The antibody Fv covered a surface of Wallemia ribosomal protein S6 made up of one side of a helix, the neighbouring strands and nearby loops. This patch offered hydrophobic side chains, exposed backbone groups and positively charged residues.

Target sequence: MSYDAISIIACFFQGQIKMPLYNILCVAAHYPEIAPIRELLKTTTQIINNGGGLIKNVDYWGTQTLPNKMIRHQQIYDKGDYVHMSFLASPPLLKNVNNLLKLDPRVIRWQTTKEKM

Starting Fv: VH: QVQLVQSGAEVKKPGSSVKVSCKASGGTPRPYVVHWVRQAPGQGLEWMGEIIPQSGLTDYNQRFKGRVTITADESTSTAYMELSSLRSEDTAVYYCARGVSAGFGIVIDIWGQGTLVTVSS VL: DIVMTQTPLSLSVTPGQPASISCRSSQSLEDILGDFQLHWYLQKPGQSPQLLIYEASNRYSGVPDRFSGSGSGTDFTLKISRVEAEDVGVYYCMQSLRLPFTFGQGTKLEIK

All structures and binding effects described here were predicted by computation, and none was measured in a laboratory. HC and LC mark the binder's heavy and light chains, each numbered sequentially rather than by an antibody scheme. Each mutation was compared with the reference, the best design up to that point.

## Round 1: HC Pro31Trp

HC Pro31, in CDR-H1, rested against target Met19, Gly53 and Leu54. With tryptophan in its place, computed binding went down, and the proline stayed. The new residue could not be placed reliably, so contacts offered no explanation. An indole ring may simply have been too large for this spot.

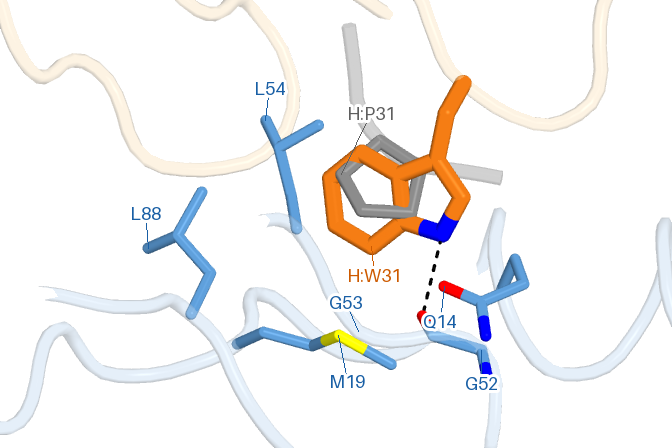
HC Pro31Trp near target Met19, Gly53 and Leu54, with the old side chain in gray, the new one in orange and target residues in blue. These views use one predicted model apiece and draw its polar contacts as dashes; only those that persist from model to model count as bonds in the text.

## Round 2: LC Phe101Tyr

This mutation added a hydroxyl to LC Phe101, a CDR-L3 residue with no lasting contact with the target. It was predicted to be neutral and was not kept. Tyrosine did not engage the target either, which probably explained the tolerance. Elsewhere, HC Leu57 picked up target Met117.

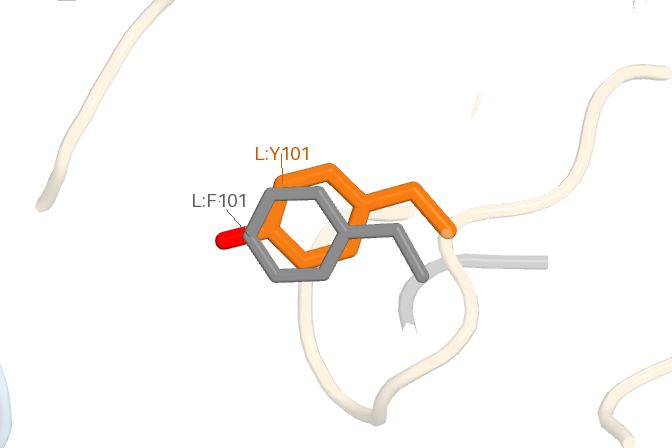
LC Phe101Tyr, with no target residue near enough to show.

## Round 3: HC Val33Asp

In CDR-H1, HC Val33 lay against target Leu54. The aspartate variant ranked worse and was dropped. Its modelled position was too uncertain to read contacts from, but a carboxylate beside leucine would plausibly lose water without finding a polar partner.

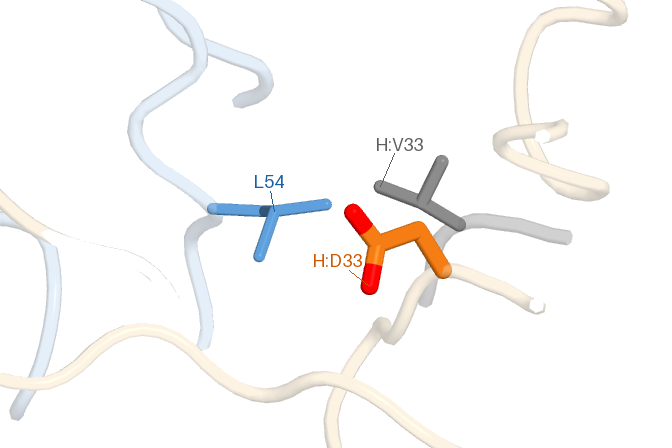
HC Val33Asp beside target Leu54.

## Round 4: HC Ser55Arg

Arginine replaced HC Ser55, which touched target Leu88 from CDR-H2. Computed binding held about level, leaving the reference unchanged. The arginine reached target Leu21, Leu88 and Met117 and hydrogen-bonded to the backbone of target Lys116. The cost of ordering a long, charged side chain may have cancelled these gains.

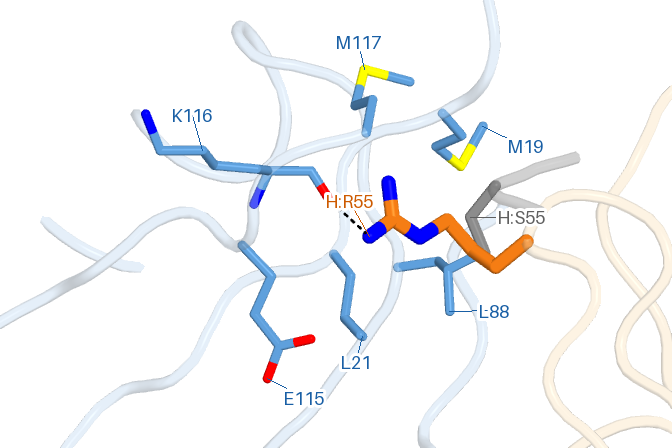
HC Ser55Arg among target Leu21, Leu88, Lys116 and Met117.

## Round 5: LC Arg98Asn

LC Arg98, in CDR-L3, had no consistent partner on the target. Asparagine ranked about the same and was set aside. It also stayed free of the target, suggesting that charge here mattered little. LC Ile32 gained a contact with target Val58.

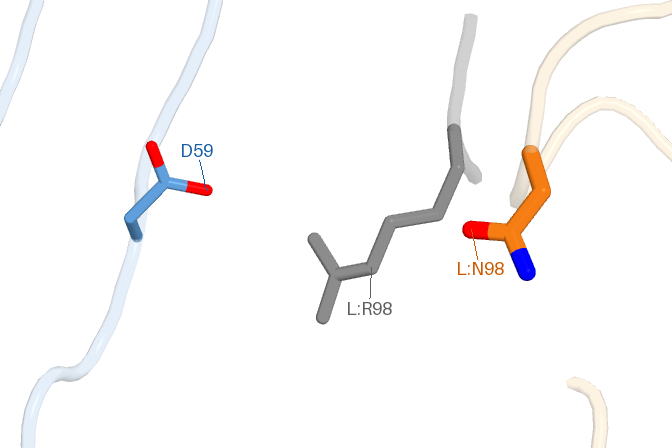
LC Arg98Asn near target Asp59.

## Round 6: LC Leu33Ile

LC Leu33, in CDR-L1, leaned on Leu41 and Lys42 of the target helix. Switching to its isomer was predicted to be neutral, so leucine remained. Isoleucine met the same residues, and LC Ile32 again reached target Val58. The helix surface apparently accepted either branching pattern.

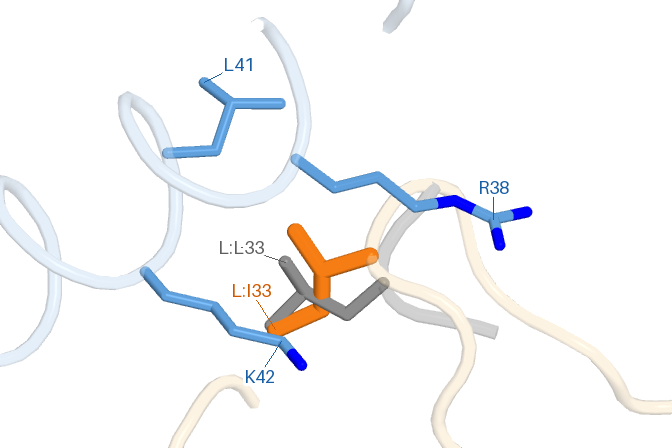
LC Leu33Ile with target Arg38, Leu41 and Lys42.

## Round 7: HC Arg30Thr

From CDR-H1, HC Arg30 hydrogen-bonded to the target backbone at Asn49 and Gly53. Threonine left computed binding essentially unchanged and was not adopted. It only grazed target Gly52, so the lost bonds seemed to be worth little, perhaps because water could replace them.

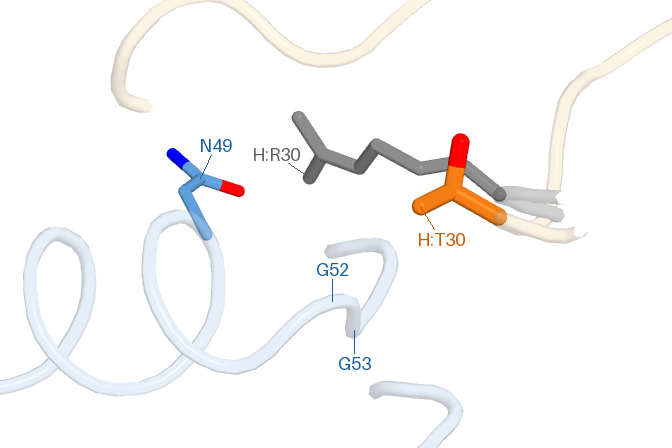
HC Arg30Thr near target Asn49, Gly52 and Gly53.

## Round 8: HC Tyr32His

HC Tyr32, also in CDR-H1, just brushed target Leu54. The histidine variant ranked alongside the reference and did not replace it. Histidine made the same glancing contact, while LC Ile32 added target Val58. Neither ring appeared to contribute much directly.

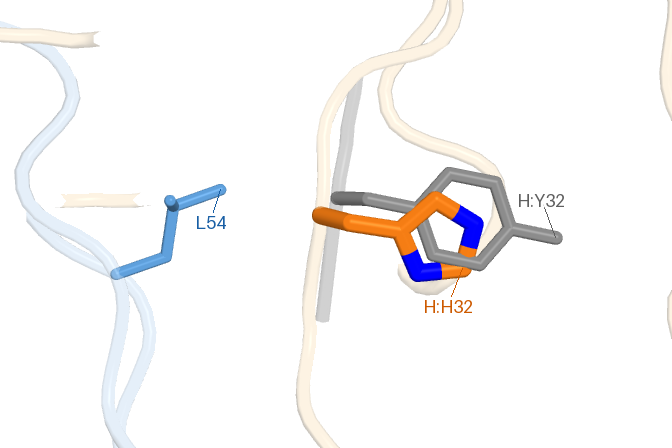
HC Tyr32His next to target Leu54.

## Round 9: LC Ile32Leu

LC Ile32, in CDR-L1, sat among target Ile34, Leu41 and Tyr60, with its backbone hydrogen-bonded to target Arg38. Leucine was predicted to be neutral and was not carried forward. It kept the hydrogen bond and touched target Leu41, Val58, Asp59 and Tyr60, while HC Ile106 lost target Leu54. This looked like an even trade between packing arrangements.

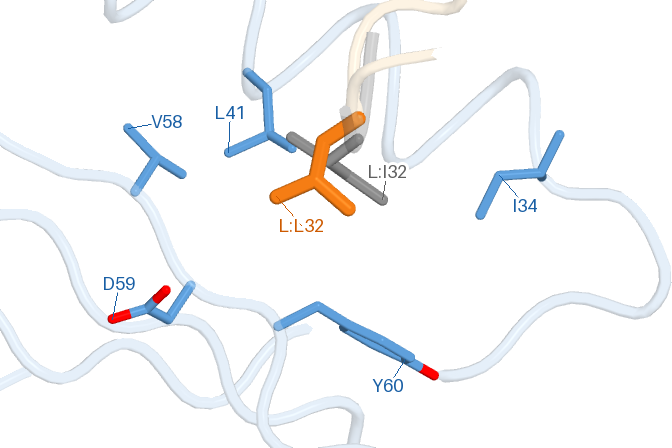
LC Ile32Leu among target Ile34, Leu41, Val58, Asp59 and Tyr60.

## Round 10: HC Gln54Val

HC Gln54, in CDR-H2, shared a backbone-to-backbone hydrogen bond with target Met19. With valine, the ranking hardly moved, and the starting design remained the reference. Valine packed against target Met19 without that bond, and HC Leu57 gained target Met117. The added packing may have just offset the lost bond.

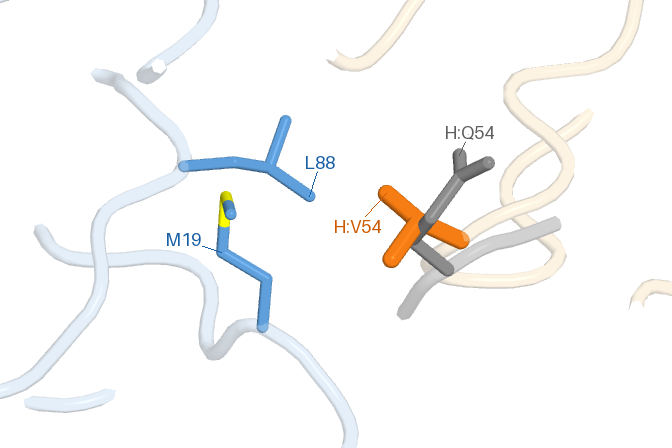
HC Gln54Val with target Met19 and Leu88.

## Round 11: HC Ser101Gln

HC Ser101, in CDR-H3, hydrogen-bonded to target Asn49. With glutamine, computed binding went up, and this variant became the reference. The longer side chain lay along target Leu54 and Ile55 and hydrogen-bonded to the Ile55 backbone. HC Phe104 also gained target Ile55, although the backbone of HC Gly103 lost its bond to target Asn49. Glutamine's reach probably let it combine packing with a polar bond to the strand.

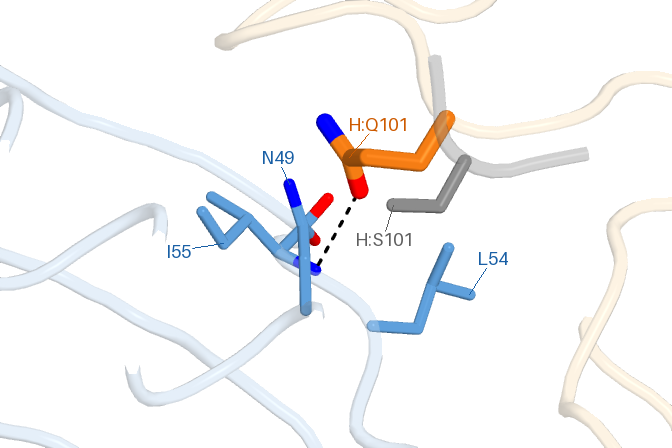
HC Ser101Gln near target Asn49, Leu54 and Ile55.

## Round 12: HC Gln54Val

Valine was tried again, now alongside HC Gln101. In this reference, HC Gln54 still made its backbone bond to target Met19. The mutation was predicted to be beneficial and joined the reference. This time valine both packed against target Met19 and preserved the bond, though HC Pro31 lost target Leu54. Keeping the bond may explain the difference from round 10, but the contacts did not reveal how the CDR-H3 change would have allowed it.

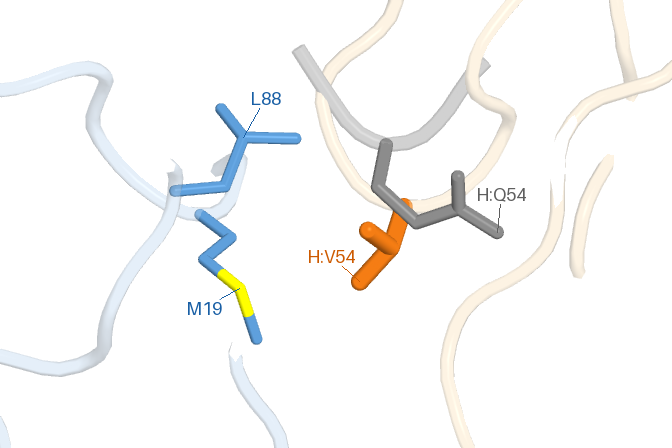
HC Gln54Val beside target Met19 and Leu88.

## Round 13: HC Phe104Ile

In the reference, HC Phe104 of CDR-H3 touched target Leu41 and Thr45 on the helix and target Ile55 and Val58 on the strand. Isoleucine ranked far better and was carried forward. It kept target Thr45, Ile55 and Val58 but gave up Leu41, and HC Leu57 gained target Leu21. The contacts alone did not account for so large an effect. A compact, branched side chain may have fitted between helix and strand with less strain than the ring.

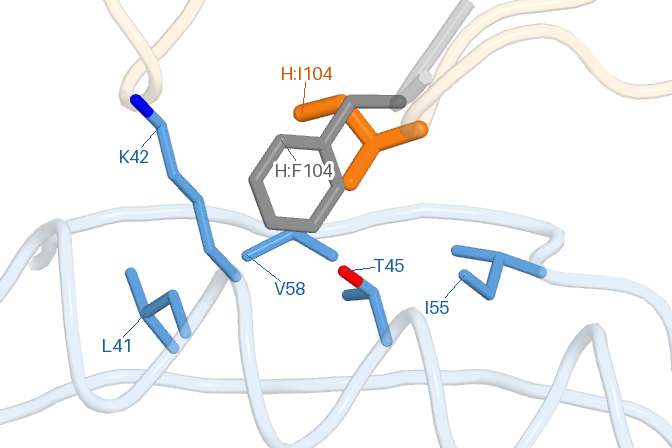
HC Phe104Ile among target Leu41, Thr45, Ile55 and Val58.

## Round 14: HC Pro53Ala

HC Pro53, in CDR-H2, made only faint contact with target Lys18. Alanine was predicted to be deleterious, so the reference stood. It had no stable contact with the target, and the salt bridge between HC Glu50 and target Lys56 disappeared. Proline probably mattered by holding the loop and its neighbours in shape.

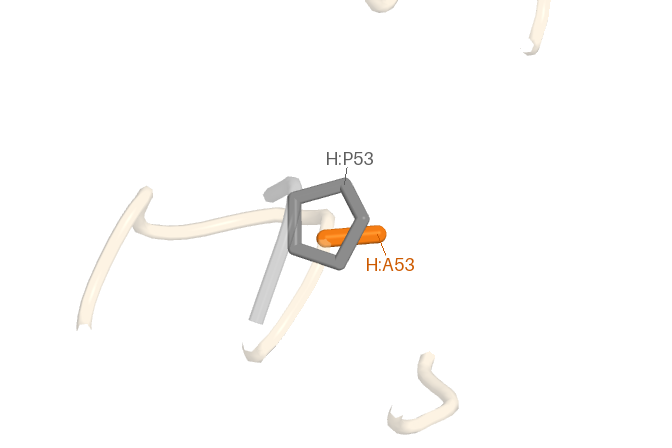
HC Pro53Ala, with no target residue close enough to appear.

## The final design

The best design overall carried HC Gln54Val/Ser101Gln/Phe104Ile. It ranked far better than the start, and its interface was predicted with confidence.

Final Fv: VH: QVQLVQSGAEVKKPGSSVKVSCKASGGTPRPYVVHWVRQAPGQGLEWMGEIIPVSGLTDYNQRFKGRVTITADESTSTAYMELSSLRSEDTAVYYCARGVQAGIGIVIDIWGQGTLVTVSS VL: DIVMTQTPLSLSVTPGQPASISCRSSQSLEDILGDFQLHWYLQKPGQSPQLLIYEASNRYSGVPDRFSGSGSGTDFTLKISRVEAEDVGVYYCMQSLRLPFTFGQGTKLEIK

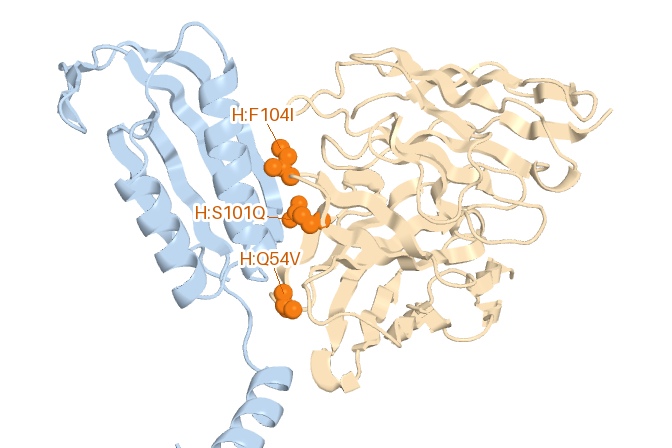
The final complex, with the target in pale blue, the binder in pale orange and the side chains of HC Gln54Val/Ser101Gln/Phe104Ile as orange spheres.

## What the target wanted

In CDR-H3, the predictions favored a compact hydrophobic residue at HC 104, against target Thr45, Ile55 and Val58, and a polar side chain at HC 101 long enough to bond to the target Ile55 backbone. With that glutamine present, they favored valine at HC 54 against target Met19.

Around these positions, HC Ile52 and Leu57 supplied hydrophobic packing on the target strands, while LC 32 and 33 met target Leu41 and accepted either leucine or isoleucine. Acidic residues matched the target's positive charges, HC Glu50 and Asp59 at target Lys56 and LC Glu30 at target Arg38, though none was tested by mutation.

The predictions gave no reward for the extra reach of arginine at HC 55 or for the CDR-L3 changes. They favored keeping the compact residues of CDR-H1 and the rigidity of CDR-H2, which meant avoiding a bulky ring at HC 31, a negative charge at HC 33 and the replacement of HC Pro53 with alanine.